Scientist: Which surface does this antibody Fv cover on its target, a Fic family protein from Prosthecobacter?

The target sequence is: MAATDQVGDQVSDQVKALLKCLAKQPLTALACMKKLGLAHRPTFRKNYLQPALDAGLIERTLPDKPNSSLQKYRHSAKP

The starting design is: VH: EVQLQQSGPELVKPGASVKMSCKASGYDFELFGHHWVKQKPGQGLEWIGYILPFFEEIKYNEKFKGKATLTSDKSSSTAYMELSSLASEDSAVYYCARLYNPRNSNYWGQGTLVTVSA VL: NIMMTQSPSSLAVSAGEKVTMSCKSSQSVNSGSRERSTDAWYQQKPGQSPKLLIYWRKNRYSGVPDRFTGSGSGTDFTLTISSVQAEDLAVYYCHQGYEQVTFGGGTKLEIK

Modelled complex:
Amino acid sequence: MAATDQVGDQVSDQVKALLKCLAKQPLTALACMKKLGLAHRPTFRKNYLQPALDAGLIERTLPDKPNSSLQKYRHSAKP
Amino acid sequence: EVQLQQSGPELVKPGASVKMSCKASGYDFELFGHHWVKQKPGQGLEWIGYILPFFEEIKYNEKFKGKATLTSDKSSSTAYMELSSLASEDSAVYYCARLYNPRNSNYWGQGTLVTVSA
Amino acid sequence: NIMMTQSPSSLAVSAGEKVTMSCKSSQSVNSGSRERSTDAWYQQKPGQSPKLLIYWRKNRYSGVPDRFTGSGSGTDFTLTISSVQAEDLAVYYCHQGYEQVTFGGGTKLEIK
């Protein structure tokens, strides 16, 4: 079974908080951190951003330019 | 494992309403969009709308506004569709589906047959 | 509304033959500024629910045989079956998920 067929049964409250930040529009990592009250980028990446990306719940708007200062994230649930 | 189990077939009279269910298991129900699709016998697929419980977001194909009403119950992980003012053109199989994750999170229920008979 | 126009509406071939069916969208179905399409191809065998074959132009869904290939560019999408098998008897639907979900009219594949 491909691992991507099985989204885990439990999604952390941290990931859910990130998803709420993205409800209306795509945001940069900095904007998300500001809304979440986070100052430490590695904590944001480890506990919020990467888990949400790994679960397929959010996606990059500029996947070919991973280090772009214009990079934003959006949730993947919309059609 | 992800499963979408739909309620059984319905035989209903014109003018009545019917409410069908789609019980989800194997995932965090509220975080995914749940789509409904109509298929008349021998015909193609027609999208009705979707509900995404986490954002309290519901979208309808304009053709089905006033005909279909989508709801959900987070505590039972169940999506519902109610069809009102039934007529013969509403006789169809109705599918619920999860179309959220482009990588491979595509799951379909087995369909609910609705037959409108005088 | 984005329309998805499928052709042909039906075709019949012998087992082992190559088939190609196409779908055209009335406008771009790419998400945002990137080249990620939101299209998909579904197979529906008689009496069954639709099953995903190809998503986002060329990606084969888990468990789909290698004989199924998706391709396309711009608003044109193609499903190819390199060597048709008897079990491939089905109606094939293209779909887009950019704004609202829209399905094509279907291509019925029959095996002689």
């Amino acid at each position: 079974m491909a691992a991507t067929d099985q989204v885990g049964d439990q999604v952390s409250d941290q990931v859910k908080a990130l998803l709420k930040c993205l409800a209306k529009q795509p945001l940069t990592a900095l904007a998300c951190m500001k809304k979440l009250g986070l100052a430490h980028r590695p904590t944001f990446r480890k506990n919020y951003l990467q888990p949400a990306l790994d679960a397929g719940l959010i996606e990059r708007t500029l996947p070919d330019k991973p280090n772009s200062s214009l990079q934003k994230y959006r949730h993947s649930a919309k059609p | 494992e992800v499963q979408l189990q739909q309620s059984g077939p319905e035989l209903v009279k014109p003018g009545a309403s019917v409410k069908m269910s789609c019980k989800a298991s194997g995932y965090d129900f509220e975080l995914f969009g749940h789509h409904w699709v109509k298929q008349k016998p021998g015909q193609g697929l027609e999208w009705i709308g979707y509900i995404l419980p986490f954002f309290e977001e519901i979208k309808y194909n304009e053709k089905f506004k006033g005909k279909a009403t989508l709801t959900s119950d987070k505590s039972s992980s169940t999506a519902y569709m109610e069809l009102s003012s039934l007529a013969s053109e509403d006789s169809a199989v109705y599918y619920c589906a999860r179309l959220y994750n482009p990588r491979n999170s595509n799951y379909w229920g087995q369909g609910t047959l609705v037959t409108v008979s005088a | 509304n984005i329309m998805m126009t499928q052709s042909p509406s039906s075709l019949a071939v012998s087992a082992g033959e190559k088939v190609t069916m196409s779908c055209k969208s009335s406008q771009s179905v790419n998400s945002g500024s990137r080249e990620r399409s939101t299209d998909a191809w579904y197979q529906q065998k008689p009496g069954q629910s639709p099953k995903l074959l190809i998503y986002w132009r060329k990606n084969r869904y888990s468990g789909v045989p290698d004989r199924f290939t998706g391709s396309g560019s711009g608003t044109d999408f193609t499903l190819t079956i390199s060597s048709v098998q008897a079990e491939d008897l089905a109606v094939y639907y293209c779909h887009q998920g950019y704004e609202q979900v829209t399905f094509g009219g279907g291509t019925k594949l029959e095996i002689k």

Colleague: It covers the target's N-terminal stretch, a helix bearing K16 and K20, strands around E59 and R74, and the C-terminal tail. Every structure and binding effect here is predicted, not measured. Numbering is sequential along each chain, and residues without a VH or VL label belong to the target.

Scientist: What do VL N30Y, E35S and K58S do? None of the original residues makes steady contact.

Colleague: Predicted binding is improved, making this the current lead. The pose shifts, VL S35 hydrogen-bonds to the T61 backbone, and VL S33 to R74. The other mutated residues stay clear of the target, but credit can't be divided.

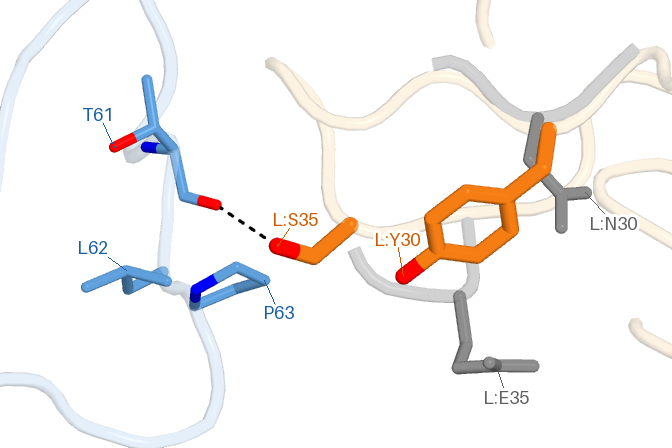
VL E35S and N30Y near T61 and P63, with old side chains gray, new ones orange and target residues blue. Each close-up shows one of several predicted models, with close polar atoms joined by dashes; the text follows the consensus of the predictions, so the two can differ.

Scientist: And VH F32G and Y100H with VL S33G? The old residues contact L57, P79 and R74, respectively.

Colleague: They reduce predicted binding. VH H100 lies against S76 and A77 instead, while the glycines give up the L57 packing and R74 hydrogen bond, plausibly costly losses.

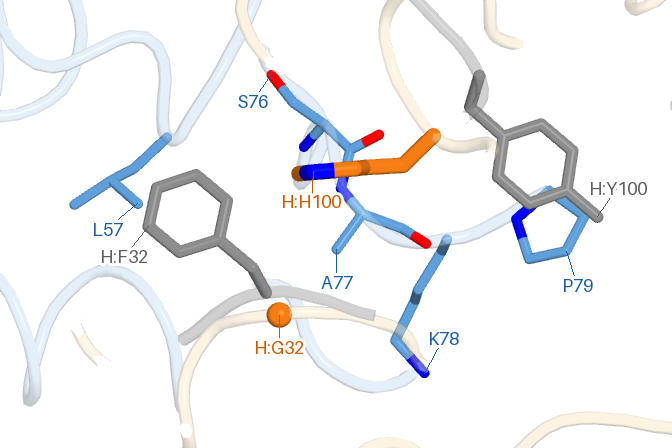
VH Y100H and F32G with L57, S76, A77 and P79.

Scientist: Take VH E57F and R103K with VL S33D. The originals form a salt bridge with K78, rest on G56 and hydrogen-bond to R74.

Colleague: Predicted binding is greatly reduced. VH K103 moves to D54 and VL D33 to T61. The salt bridge and hydrogen bond vanish, as do VL R34's bonds to the tail backbone, suggesting this polar network matters.

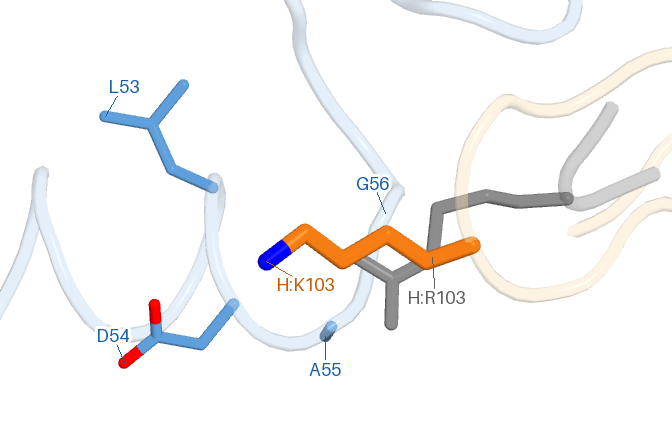
VH R103K beside L53, D54 and G56.

Scientist: What about VH D28E and Y50F with VL R36Y? VH D28 contacts D9 through V11 and pairs with K16, VH Y50 grazes P79, and VL R36 meets P63 and D64.

Colleague: Predicted binding is sharply reduced. No reliable pose emerges, so contacts can't identify the cause.

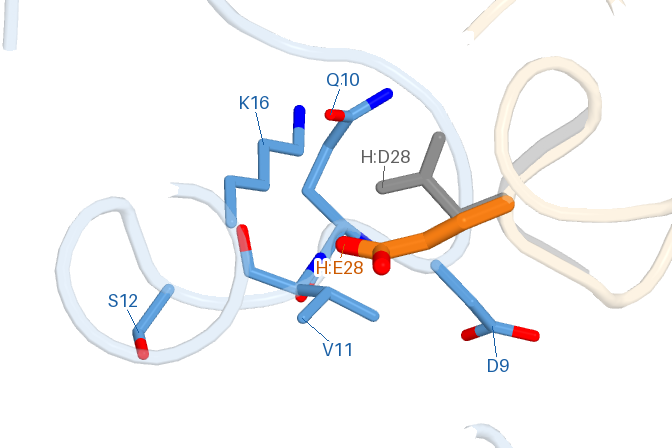
VH D28E near D9, V11 and K16, overlaid on the lead's pose.

Scientist: Suppose VH gets D28R, F55A and N104A. Besides VH D28's contacts, VH F55 covers L19, A23, H75 and K78, and VH N104 skims G56, S76 and A77.

Colleague: There is a large reduction in predicted binding, without a trustworthy pose. Arginine might repel K16, and alanine offers little packing surface.

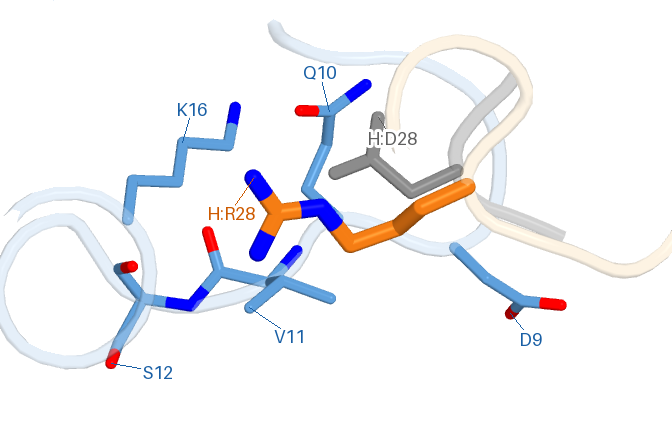
VH D28R near V11 and K16, overlaid on the lead's pose.

Scientist: How does VH F54L fare alone? The ring lies across K16, L19 and K20.

Colleague: Predicted binding is reduced. Leucine keeps L19 and K20 but misses K16, and VH D28 loses V11. Thinner packing here may outweigh the new contacts gained at D9.

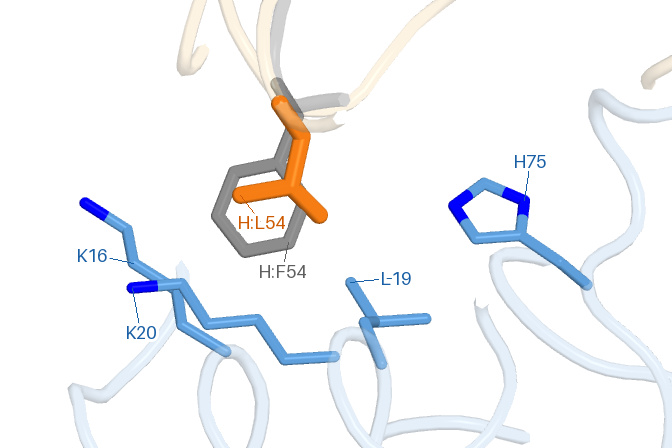
VH F54L with K16, L19 and K20.

Scientist: Consider VH D28T and Y100I with VL G32S. The old residues engage D9 through V11 plus K16, pack against P79, and brush T61, respectively.

Colleague: Predicted binding is essentially unchanged, so the lead stands. VH T28 bonds only to the D9 backbone, VH I100 loses contact, and VL S32 still brushes T61. The K16 salt bridge and P79 packing seem dispensable, unless something compensates.

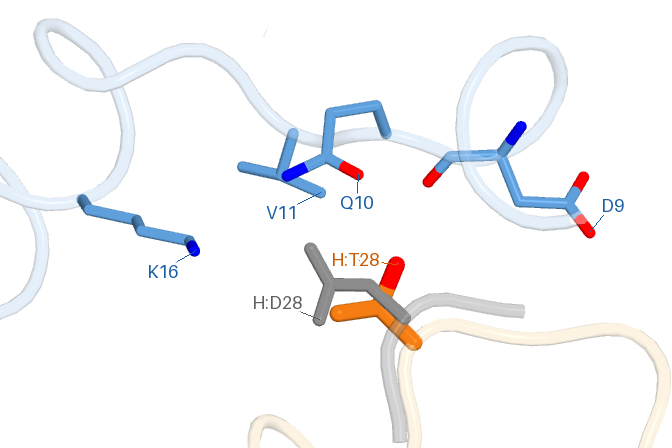
VH D28T with D9, V11 and K16.

Scientist: And VH G33P, L52Y and F55I? The glycine just reaches A77, the leucine rests on K78, and the phenylalanine spans L19, A23, H75 and K78.

Colleague: Predicted binding improves, and this becomes the current lead. VH P33 packs against A77, VH Y52 hydrogen-bonds to H75 while covering H75 and K78, and VH I55 retains A23 and K78. Together they probably fit the tail better, although VH D28 loses V11 and its K16 salt bridge.

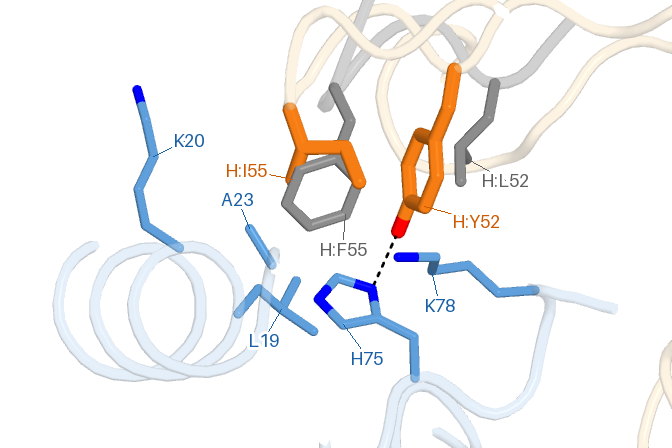
VH F55I and L52Y with A23, H75 and K78.

Scientist: What of VH F32A and E57Y with VL R34L? VH F32 grazes L57 and A77, VH E57 pairs with K78, and VL R34 pairs with E59 and bonds to the S76 and K78 backbones.

Colleague: Predicted binding is heavily reduced, and the pose is uncertain. Removing two salt bridges is a plausible cause.

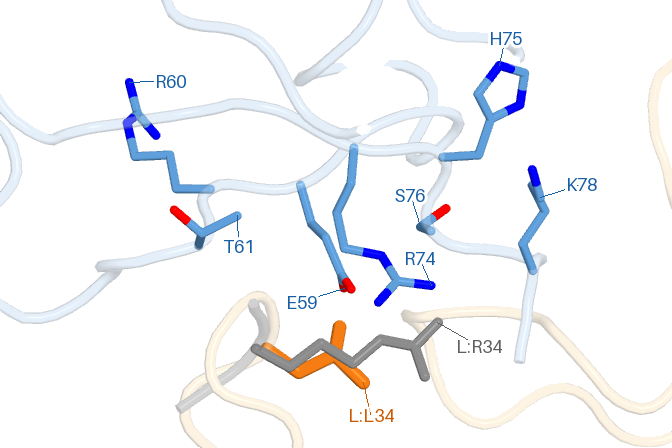
VL R34L near E59, R74 and S76, overlaid on the lead's pose.

Scientist: How about VH F54E with VL R36K? The ring covers K16, L19 and K20, while the arginine hardly reaches P63.

Colleague: Predicted binding is much reduced, with a different pose. VH E54 pairs with K20, and VL K36 makes no lasting contact. A salt bridge may be a poor substitute for covering leucine and the lysines' hydrocarbon stems.

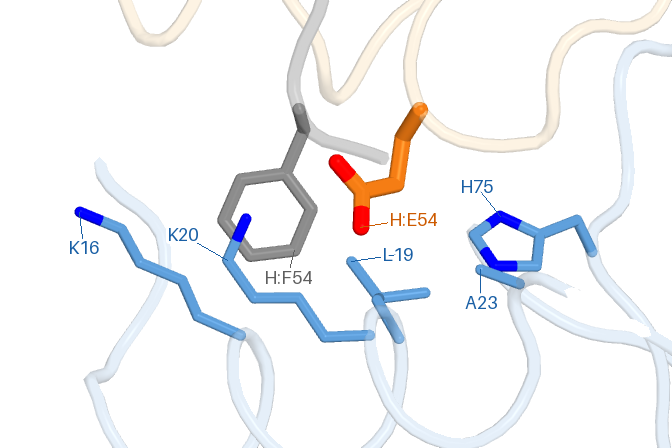
VH F54E with K16, L19 and K20.

Scientist: And VH P33L with Y52R, replacing the residues against A77, H75 and K78?

Colleague: They greatly reduce predicted binding, leaving no dependable pose. Leucine could crowd A77, and arginine could repel K78.

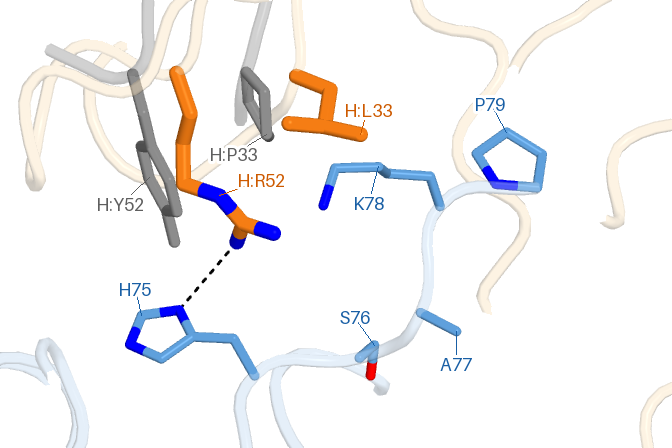
VH Y52R and P33L with H75, A77 and K78.

Scientist: What does VH D28I do? The aspartate now only skims D9 and K16.

Colleague: It improves predicted binding and gives the current lead. Isoleucine packs against V11, so a hydrophobic contact probably serves better than an underused charge.

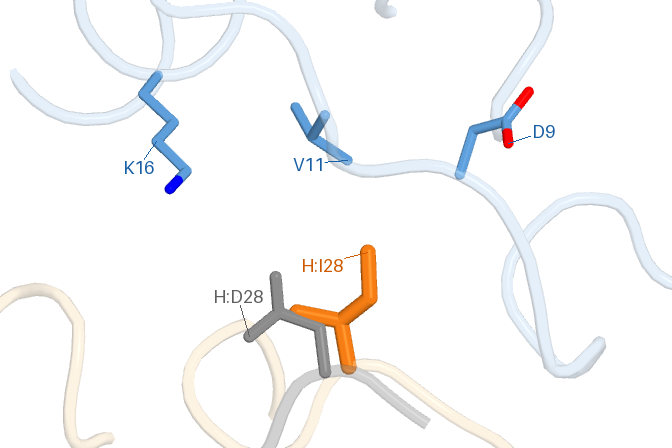
VH D28I with D9, V11 and K16.

Scientist: Take VH P33W, I55F and N104I. The originals pack on A77, contact A23 and K78, and bond to the G56 backbone.

Colleague: Predicted binding is severely reduced, with no credible pose. Tryptophan may be too bulky beside A77, and isoleucine's side chain cannot hydrogen-bond, but neither effect is isolated.

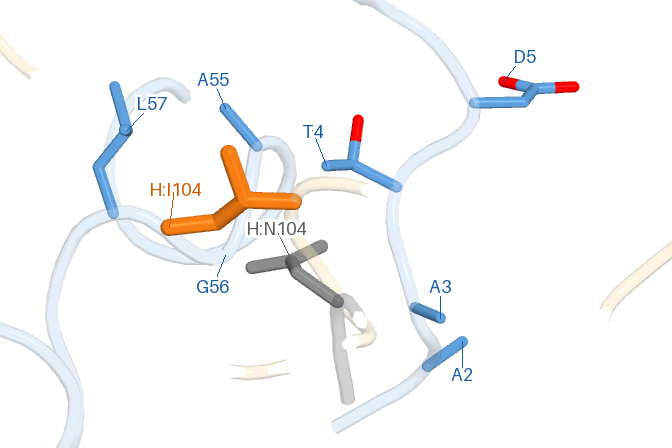
VH N104I near T4, D5 and G56.

Scientist: And VH R103K by itself? The arginine lightly touches L53 and G56.

Colleague: Predicted binding is about unchanged, and the lead stays. Lysine rests on G56 and preserves the charge, suggesting the earlier loss came from its companion mutations.

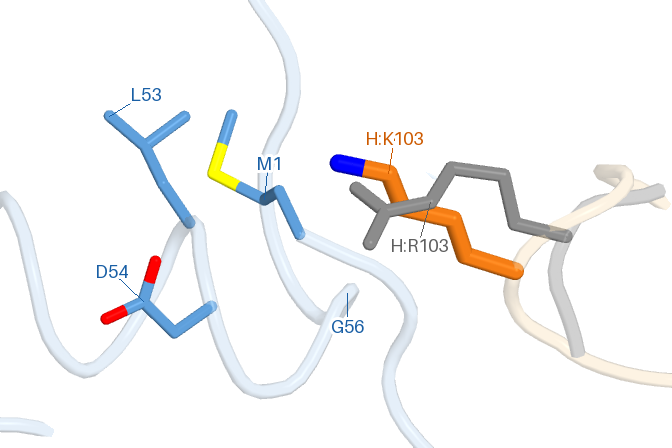
VH R103K with L53 and G56.

Scientist: What about VH E30Q, where the glutamate grazes K16?

Colleague: That leaves predicted binding practically unchanged, so it isn't kept. Glutamine makes no steady contact, implying this charge contributes little.

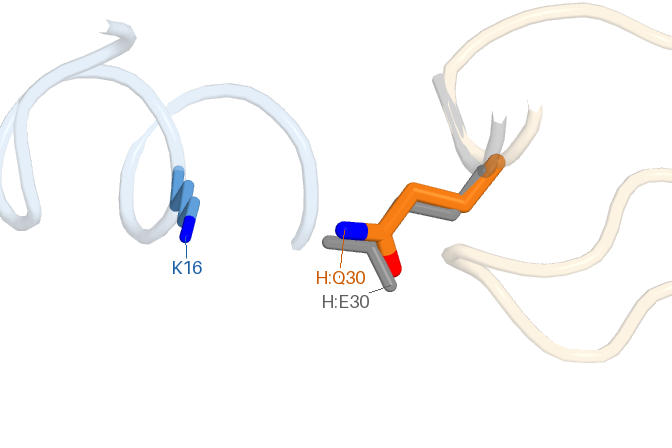
VH E30Q near K16.

Scientist: Now VH F54L with VL Y98I? The phenylalanine covers K16, L19 and K20, and the tyrosine brushes P79.

Colleague: Predicted binding is improved, giving the current lead. Leucine now reaches all three helix residues, and VL I98 still brushes P79. VH I28 gains Q10, and VH R103 forms a backbone bond with A2. Since VH F54L alone hurt earlier, its partner or the intervening mutations probably make the difference.

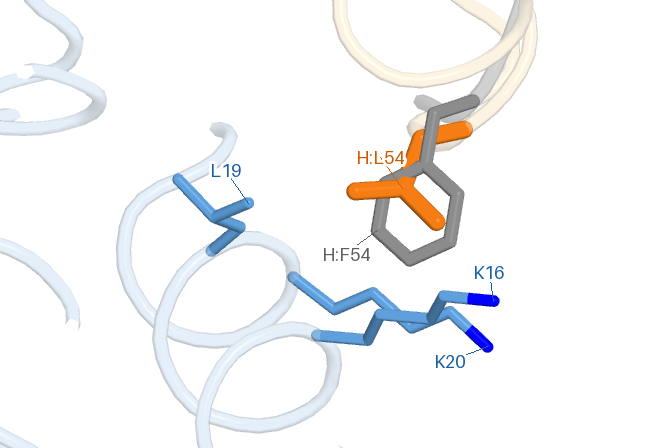
VH F54L against K16, L19 and K20.

Scientist: And VL R34Y? The arginine pairs with E59, lies against R74 and bonds to the S76 and K78 backbones.

Colleague: This single mutation greatly reduces predicted binding. Tyrosine hydrogen-bonds to E59 but loses the salt bridge and tail bonds, and VL S35 releases T61. Arginine's charge and multiple donors apparently outweigh sitting near the positive R74.

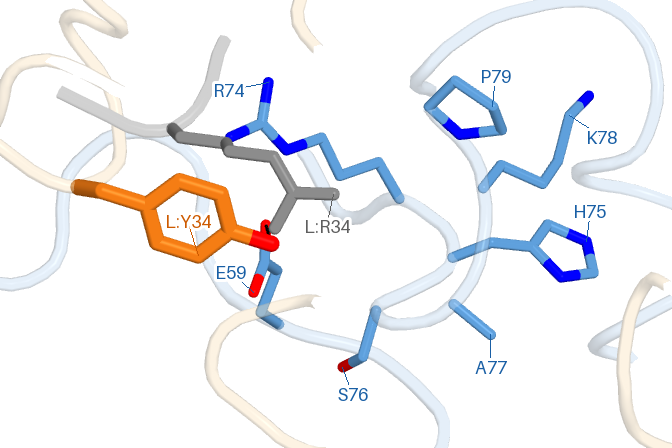
VL R34Y with E59, R74, S76 and K78.

Scientist: What about VH G26L and F32L with VL S35F? The VH residues both skim the N-terminal stretch, the ring also brushing L57 and A77, and the serine bonds to T61.

Colleague: Predicted binding is reduced. The leucines only graze D5 and A77, while VL F35 packs along T61 to P63. That packing may not repay the hydrogen bonds lost at T61, S76 and A2.

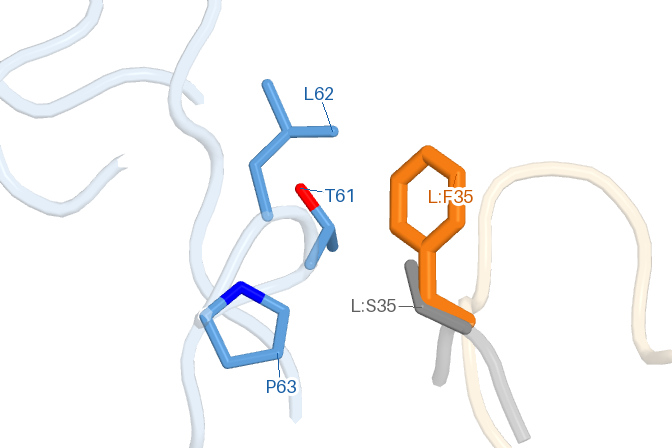
VL S35F with T61, L62 and P63.

Scientist: Which design is best overall?

Colleague: The one that adds VH F54L and VL Y98I. It also carries VH D28I, G33P, L52Y and F55I, and VL N30Y, E35S and K58S. Predicted binding is greatly improved over the start, with a confidently modelled interface.

Its sequence is: VH: EVQLQQSGPELVKPGASVKMSCKASGYIFELFPHHWVKQKPGQGLEWIGYIYPLIEEIKYNEKFKGKATLTSDKSSSTAYMELSSLASEDSAVYYCARLYNPRNSNYWGQGTLVTVSA VL: NIMMTQSPSSLAVSAGEKVTMSCKSSQSVYSGSRSRSTDAWYQQKPGQSPKLLIYWRSNRYSGVPDRFTGSGSGTDFTLTISSVQAEDLAVYYCHQGIEQVTFGGGTKLEIK

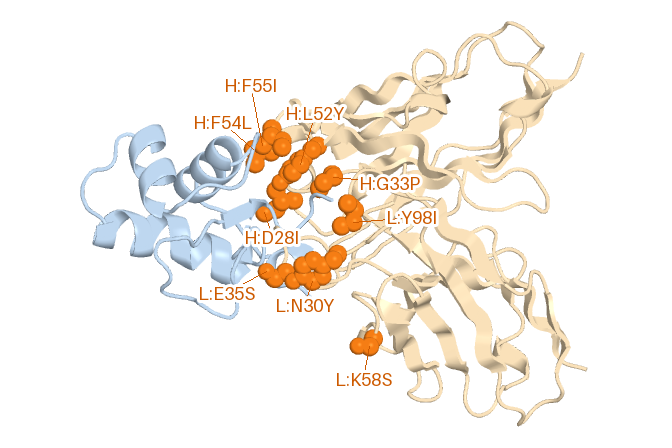
The final complex, with the target pale blue, the binder pale orange and mutated side chains as orange spheres.

Scientist: So what does this target want from a binder?

Colleague: The predictions favor hydrophobic side chains at VH 28 and 31 near Q10, V11 and L57, and at VH 54 and 55 along the helix. Around the tail, they favor compact VH P33 against A77, VH Y52 against H75, and acidic VH E57 beside K78. The clearest single requirement is VL R34, linking E59 to the tail backbone, flanked by serines that bond to R74 and T61.

They disfavor tyrosine at VL 34 and, judging only from combined mutations, bulk at VH 33, a positive charge at VH 52, an acid at VH 54 and aromatics at VH 57.